Tuning a minibinder against an ImmA/IrrE family metallo-endopeptidase

The target is an ImmA/IrrE family metallo-endopeptidase from Bacillaceae: MIDGKVFRVGGVDYSVELVPDLNRLHQLWGQVTYQDTNIQIEKGLSPSRINNVLIHELTHAIFNEAGFMEQDEDVINRVAAVLHSVLRDNDFGFVRDKEDE

The starting design is an 89-residue minibinder: QALPPQDVHGYNPRTNIILNLVHLLRRGYSLENEDVREALEDFEEWSRQRAGGGELSEEEIRRFFREAGATEEDFQRFMEAFREWRAQQ

Co-folded model of the target and the binder:
Amino acid sequence: MIDGKVFRVGGVDYSVELVPDLNRLHQLWGQVTYQDTNIQIEKGLSPSRINNVLIHELTHAIFNEAGFMEQDEDVINRVAAVLHSVLRDNDFGFVRDKEDE
Amino acid sequence: QALPPQDVHGYNPRTNIILNLVHLLRRGYSLENEDVREALEDFEEWSRQRAGGGELSEEEIRRFFREAGATEEDFQRFMEAFREWRAQQ
């Protein structure tokens, strides 16, 4: 359940919302807007498809916060697909600081 | 010529599903790979909705691949995988 979640990307908080009619009106399943730091995803998609689209939009946000003002959709698509599998198949708990040390 | 600032990017299912499939298949992944199967499911659902509940013709699919920047070889590789996947459903 990602509706209303916030993802911090390079110190910038991106809000996520599931919206109706993004596909009907704009032929998109997802959209990131940098001025609003907002990600919209088509509400009626399956959970797995929503997750895929979320990672795709977060990849756009990562590139934006890294300073890539022009982005090639084929590059983003490829990076996002691999990033999704990296996140799904691995445990990254070790990168977070442990306060008991 | 100054380009306008990029303020927005998005996921267009026609282009992005096709590009994902092209890349996975170029990498040699097959129907045993979960990502390939998920992408084919996405393609089928998207294409069915686009066709009003029917099926897109092979020529329509070829056109969409070409419009996404894929090669004819990419399209043929996709069609082999898609037909095989459909036969298993």
């Amino acid at each position: 359940m990602i509706d209303g979640k916030v993802f911090r990307v390079g110190g910038v908080d991106y809000s996520v919302e599931l919206v109706p009619d993004l596909n009907r009106l704009h032929q998109l399943w997802g959209q990131v807007t940098y001025q609003d730091t907002n990600i919209q995803i088509e509400k009626g998609l399956s959970p797995s498809r929503i997750n895929n689209v979320l990672i795709h939009e977060l990849t756009h946000a990562i590139f934006n916060e890294a300073g890539f003002m022009e982005q090639d959709e084929d590059v983003i698509n490829r990076v996002a697909a691999v990033l999704h599998s990296v996140l799904r198949d691995n445990d990254f708990g070790f990168v977070r600081d442990k306060e008991d040390e | 010529q100054a380009l306008p600032p990029q303020d927005v990017h998005g996921y267009n299912p026609r282009t992005n599903i096709i590009l994902n499939l092209v890349h996975l298949l170029r990498r040699g992944y097959s129907l045993e790979n979960e990502d390939v199967r998920e992408a084919l499911e996405d393609f089928e659902e998207w294409s069915r909705q686009r066709a009003g509940g029917g099926e897109l013709s092979e020529e329509e699919i070829r056109r969409f691949f070409r419009e996404a920047g894929a090669t004819e070889e990419d399209f043929q590789r996709f069609m082999e995988a898609f037909r095989e996947w459909r036969a298993q459903q």

The target site includes a strand from Trp29 to Thr33, loop residues such as Tyr34 and Gln71, and helices carrying Arg49, His56, His60, Asn77 and Arg78. The binder pairs a short strand with the target's strand and brings its first two helices alongside. All structures here are computed, and every binding verdict derives from those models rather than from measurement.

Each mutant is built from and compared with the template, the best design so far. Substitutions always refer to the binder.

Problem: What do Tyr11Phe in the strand and Asp42Leu in the second helix do together?

Solution: Predicted binding is about the same, so the starting design stays the template. Phe11 keeps tyrosine's backbone hydrogen bonds to target Trp29 and Gly30. Leu42 trades a salt bridge with target Arg49 for added packing on Trp29, suggesting that this charge pair is replaceable.

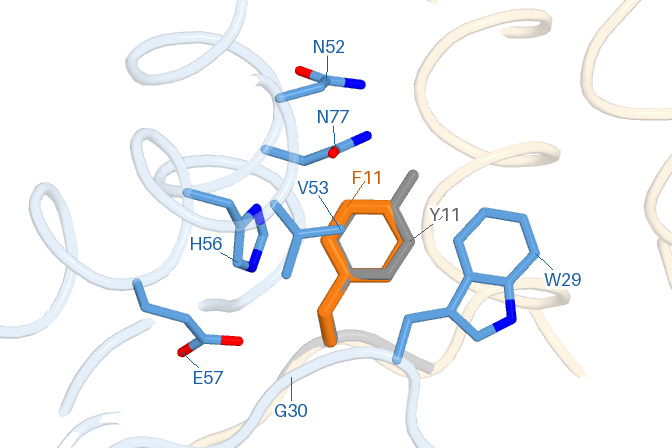
Tyr11Phe, with the old side chain gray, the new one orange, and target residues including Trp29, Val53 and His56 blue. These views use one predicted model apiece and draw its polar contacts as dashes; only those that persist from model to model count as bonds in the text.

Problem: How does the strand take His9Leu with Tyr11Thr?

Solution: The mutant comes out behind in the prediction, with no reliable placement. In the template, binder His9 lies against target Tyr34, His60 and Gln71, and binder Tyr11 against target Trp29, Val53 and His56. Losing either ring could be responsible.

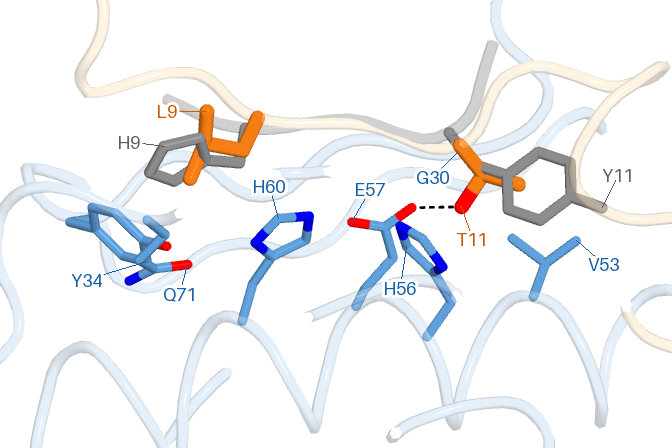
His9Leu and Tyr11Thr, with target Tyr34, His56 and His60.

Problem: What follows from Leu3Phe in the opening loop?

Solution: The prediction is essentially unchanged. Neither side chain holds a lasting contact with the target, so the ring apparently has nothing to engage.

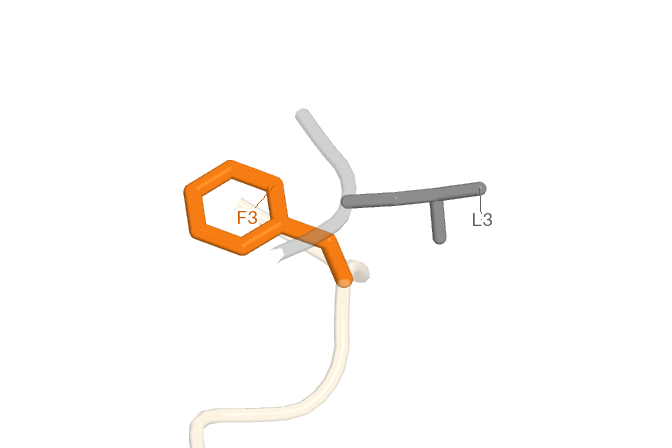
Leu3Phe, with the old binder laid onto the new pose and no target residue near enough to draw.

Problem: How does Trp46Tyr in the second helix fare?

Solution: It finishes about level with the template. Tryptophan rests against target Trp29, whereas tyrosine has no regular partner, so that contact seems to contribute little here.

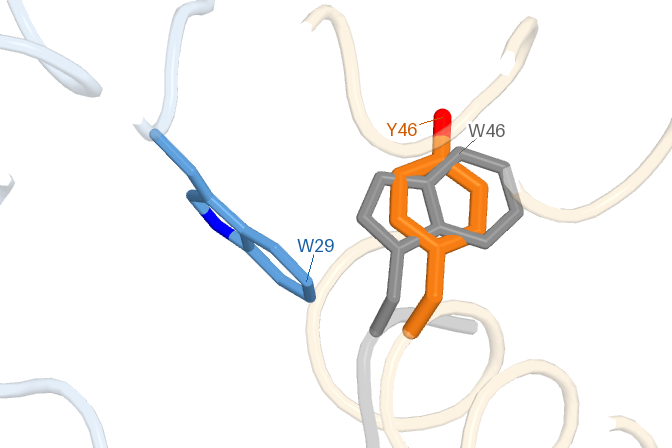
Trp46Tyr, with target Trp29.

Problem: What happens with Pro13Leu in the first helix?

Solution: Predicted binding is weaker. Proline sits against target Leu28 and Trp29, while the mutant's position is uncertain. The compact, rigid ring may help shape the junction between the binder's strand and helix.

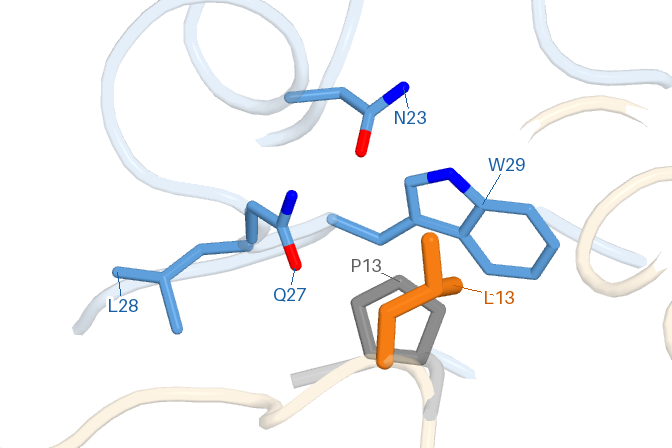
Pro13Leu, with target Leu28 and Trp29.

Problem: Where does Asp7Ile in the loop, combined with His9Trp, leave the design?

Solution: It falls behind in the prediction. Both original residues hydrogen-bond to target Tyr34, the aspartate through its backbone. Without a trustworthy model of the new complex, neither substitution can be singled out.

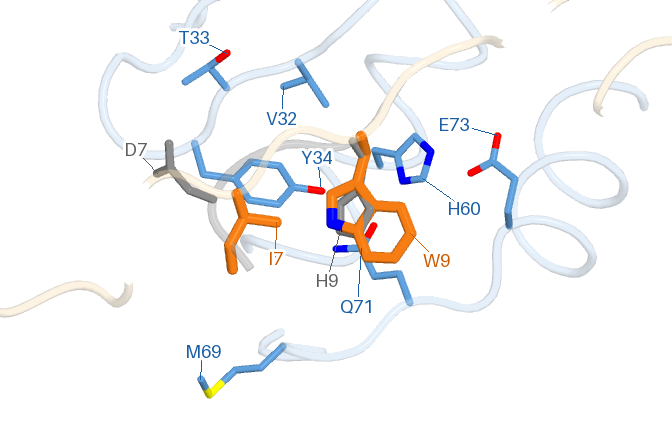
Asp7Ile and His9Trp, with target Tyr34, His60 and Gln71.

Problem: What is the effect of Gln6Ile in the opening loop?

Solution: Binding is predicted to weaken, and no convincing arrangement emerges. The glutamine has no persistent target partner, so the contacts do not explain the loss.

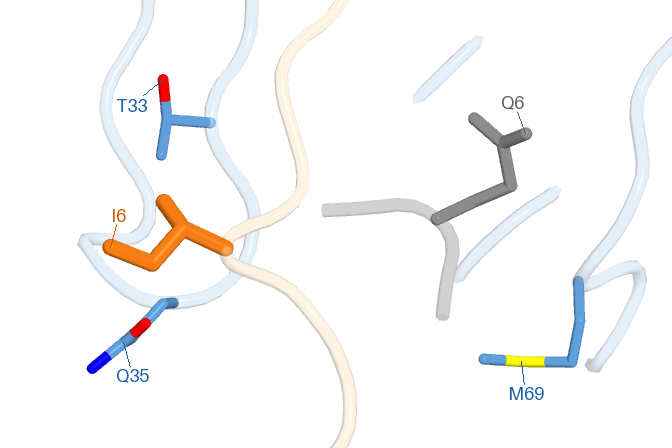
Gln6Ile laid onto the earlier design's pose, with target Thr33, Gln35 and Met69.

Problem: How does Asp35Val in the second helix compare?

Solution: It comes out behind in the prediction and cannot be placed reliably. This aspartate also lacks a lasting target contact. Valine's poor fit to helices is one possible cause.

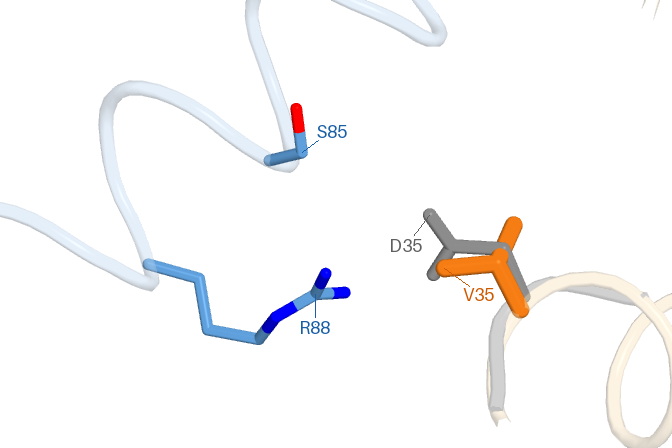
Asp35Val laid onto the earlier design's pose, with target Ser85 and Arg88.

Problem: What does His9Glu do by itself?

Solution: Predicted binding weakens, leaving the docking uncertain. A flexible, negatively charged side chain may be a poor replacement for a ring lying among target Tyr34, His60 and Gln71.

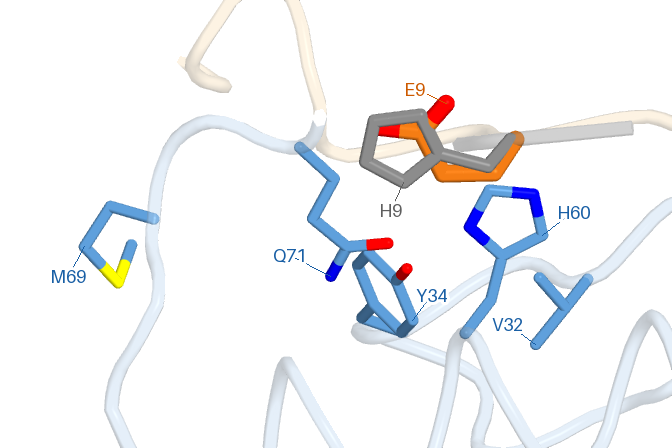
His9Glu, with target Tyr34, His60 and Gln71.

Problem: What comes of pairing His9Gln with Tyr11Phe?

Solution: The pair trails the template in the prediction, with no dependable contacts to inspect. Since Tyr11Phe is tolerated in the first mutant, suspicion falls on the loss of binder His9.

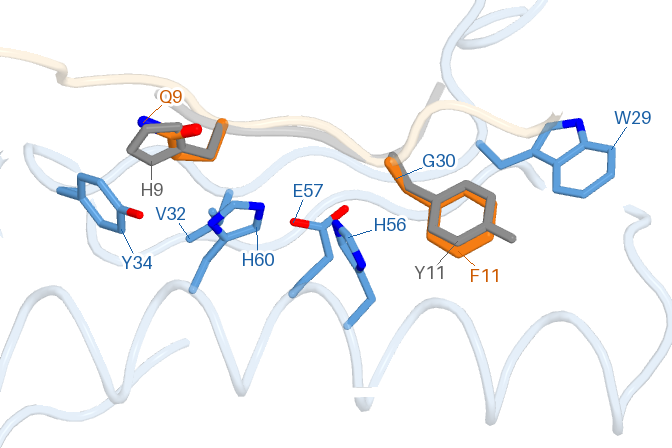
His9Gln and Tyr11Phe, with target Trp29, Tyr34, His56 and His60.

Problem: How do Asn20Leu in the first helix and Trp46Phe in the second fare?

Solution: Predicted binding is far stronger, and this mutant becomes the template. Binder Asn20 only grazes target Asn77, whereas leucine settles against target Ala81, a natural nonpolar partner. Phe46 preserves the contact with target Trp29.

Elsewhere, binder Gln49 gains a hydrogen bond to target Trp29, and binder Arg26 no longer sits near the like-charged target Arg78. Binder Leu19 loses its contact with target Asp74, and binder Glu45 exchanges its salt bridge with target Arg49 for packing. The leucine is a plausible source of the gain, but neither substitution is tested alone.

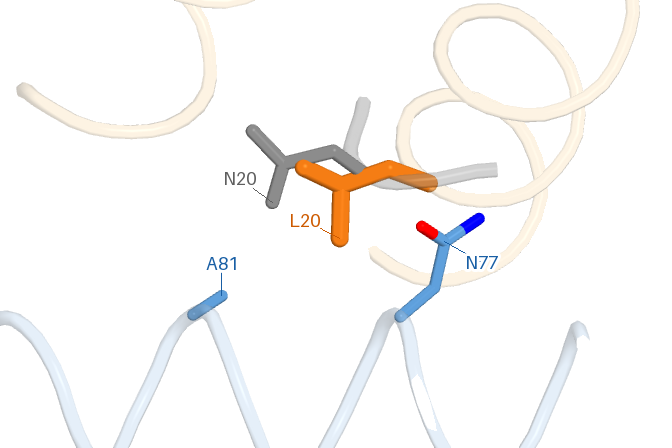
Asn20Leu, with target Asn77 and Ala81.

Problem: What happens when Asp7Asn in the loop and Glu45Gln in the second helix turn acids into amides?

Solution: Predicted binding is much weaker. Asn7 keeps the backbone bond to target Tyr34 but loses aspartate's hydrogen bond and packing with target Gln35. Gln45 still touches target Trp29 and Arg49, though it has no charge to complement the arginine. Both changes may contribute.

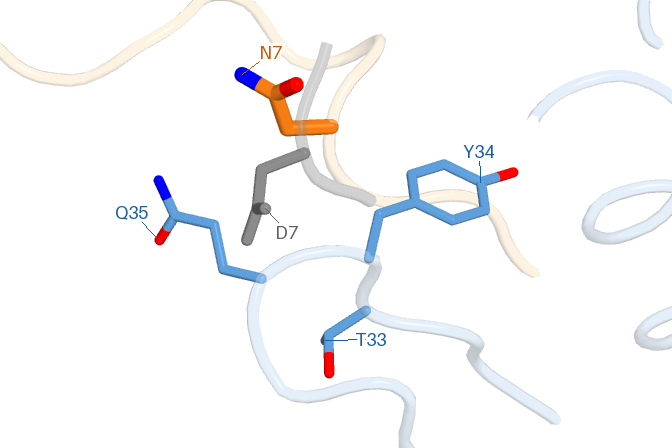
Asp7Asn, with target Thr33, Tyr34 and Gln35.

Problem: How does this template respond to His9Gln alone?

Solution: The mutant lands far behind in the prediction. Glutamine retains the backbone pairing with target Val32 but loses the hydrogen bond to target Tyr34 and the contact with Gln71. Strand pairing alone appears insufficient here.

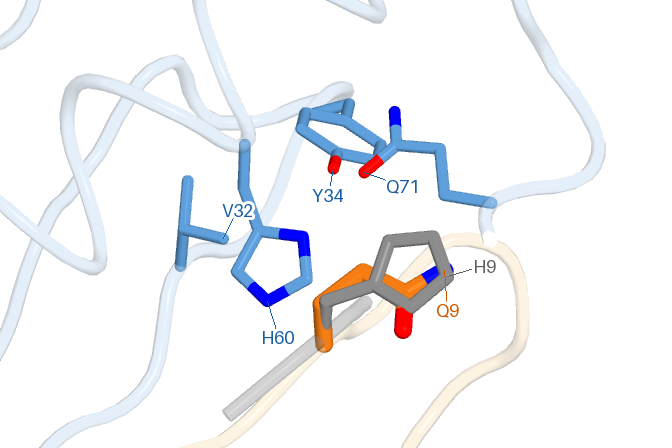
His9Gln, with target Val32, Tyr34, His60 and Gln71.

Problem: And what about Asp7Asn alone?

Solution: Predicted binding is weaker. Asn7 leans on target Tyr34 without aspartate's bonds to the Tyr34 and Gln35 backbone, and binder Gln49 loses its bond to target Trp29. The drop is smaller than with Glu45Gln included, hinting that binder Glu45 matters too.

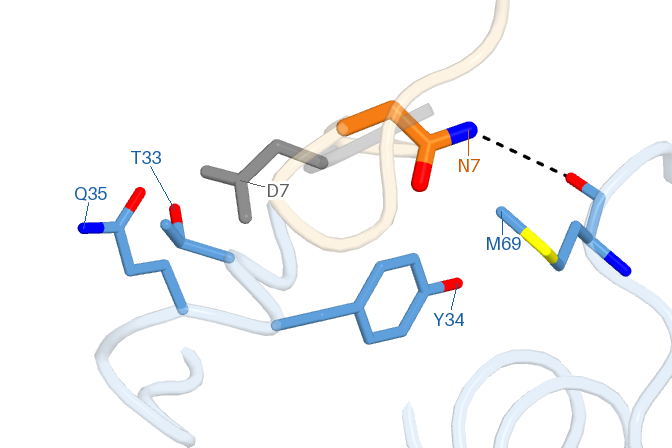
Asp7Asn, with target Tyr34, Gln35 and Met69.

Problem: What results from Asp7Phe with Gln49Glu in the second helix?

Solution: Modelled binding weakens sharply. Phe7 reaches target Met69 but gives up target Gln35. Binder Glu49 keeps a hydrogen bond to target Asn23 while losing both bonding and packing with Trp29. The new nonpolar contact apparently cannot compensate.

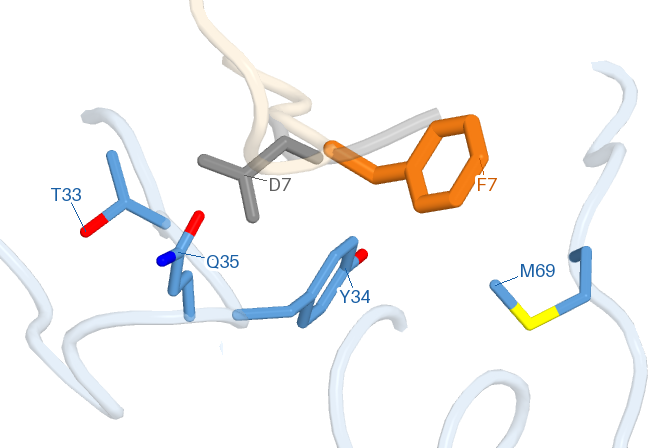
Asp7Phe, with target Tyr34, Gln35 and Met69.

Problem: How does His9Ser fare alongside His23Gln in the first helix?

Solution: The prediction puts it far behind. Ser9 still hydrogen-bonds to target Tyr34 but misses Gln71, while binder Gln23 maintains the contact with target Arg78. The reach of the ring at position 9 may matter, although the two effects are not separated.

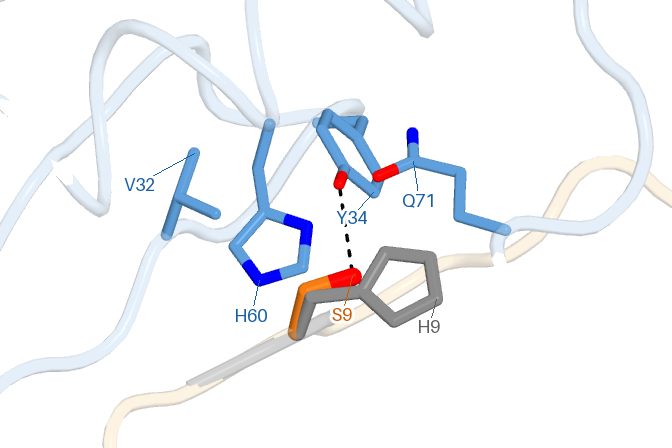
His9Ser, with target Tyr34, His60 and Gln71.

Problem: What does Glu41Ile do in the second helix?

Solution: Predicted binding is far weaker. Both side chains merely brush target Arg49, and binder Asn16 stops packing against target Glu73. These small differences do not explain so large a loss.

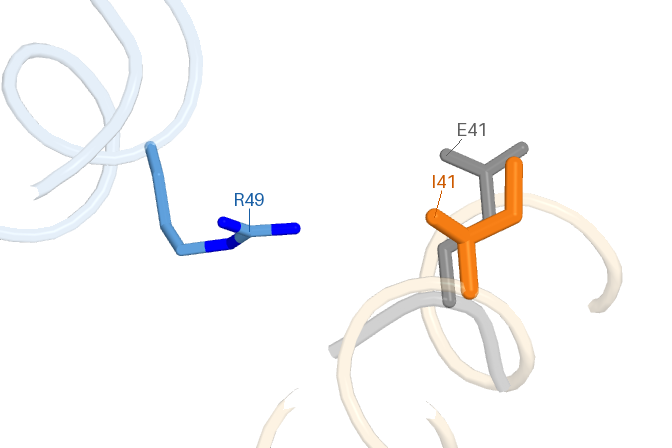
Glu41Ile, with target Arg49.

Problem: What does Asp42Ala do one position along?

Solution: It comes out ahead in the prediction and becomes the template. Alanine still touches target Arg49, giving up aspartate's salt bridge and its contact with target Trp29. Binder Glu38 now pairs with that arginine, and binder His23 and Glu45 gain hydrogen bonds to target Arg78 and Ser46, respectively.

Binder Asn16 loses contacts with target His56 and Glu73, and binder Gln49 loses its bond to target Asn23. As the mutant containing Asp42Leu also suggests, position 42 seems not to need a charge, and a small residue may let its neighbors settle more favorably.

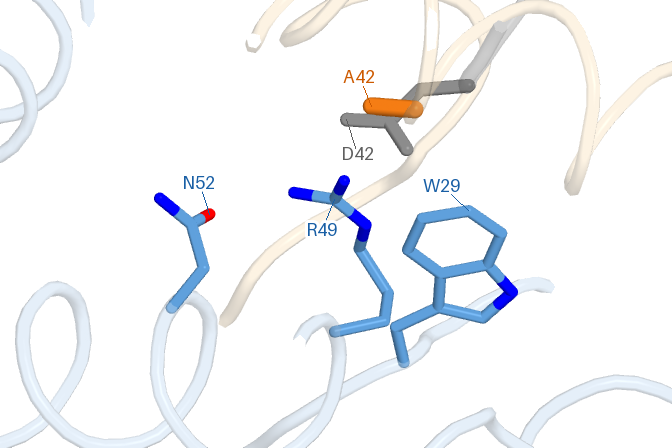
Asp42Ala, with target Trp29, Arg49 and Asn52.

Problem: What is the outcome of His9Glu with Asn16Val in the first helix?

Solution: Predicted binding is much weaker. Glu9 loses the hydrogen bond to target Tyr34 and the contact with Gln71, and brings negative charge near target Glu73. Val16 touches target His56 and Asn77 but cannot make asparagine's side-chain hydrogen bonds to Glu73 and Asn77. Either change could be costly.

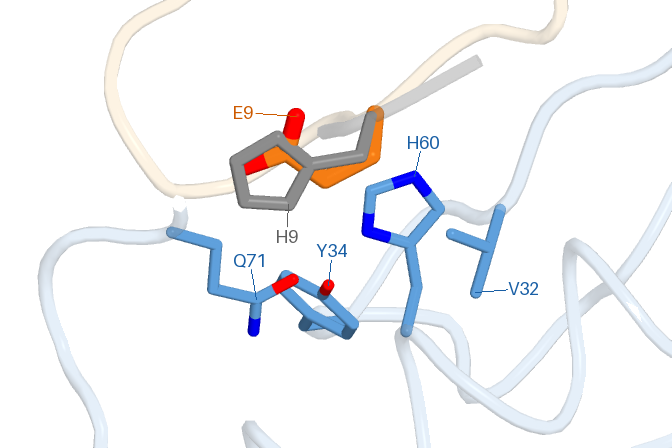
His9Glu, with target Val32, Tyr34, His60 and Gln71.

The best design overall carries Asn20Leu, Asp42Ala and Trp46Phe, and its predicted binding is far stronger than that of the starting design: QALPPQDVHGYNPRTNIILLLVHLLRRGYSLENEDVREALEAFEEFSRQRAGGGELSEEEIRRFFREAGATEEDFQRFMEAFREWRAQQ

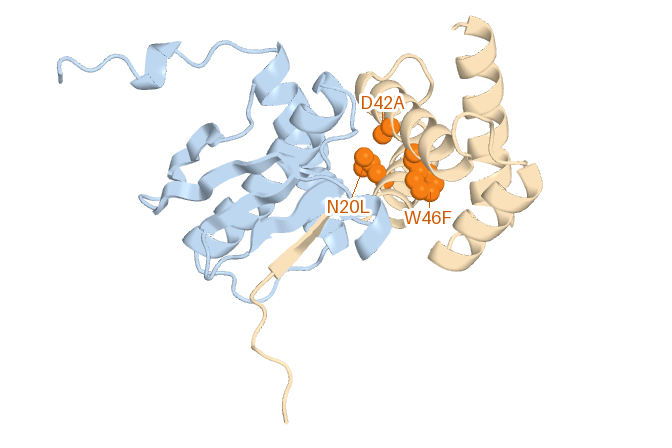
The final complex, with the target pale blue, the binder pale orange and side chains that differ from the start as orange spheres.

The predictions favor a binder whose backbone pairs with target Trp29, Gly30, Val32 and Tyr34. Along that stretch, they prefer Asp7 for bonding to target Gln35, and His9 for bonding to target Tyr34 while reaching His60 and Gln71. Every mutant replacing either falls behind. An aromatic ring at binder position 11 and proline at 13 are also worth keeping.

In the helices, the favored combination puts Leu20 against target Ala81, Phe46 and Gln49 against target Trp29, and Asn16 within hydrogen-bonding reach of target Glu73 and Asn77. Near target Arg49, the predictions prefer a small alanine at binder position 42, with glutamates retained at 38, 41 and 45. They argue against adding hydrophobic residues indiscriminately: isoleucine or valine at binder positions 6, 35 and 41 weakens predicted binding, even though the original residues there scarcely meet the target.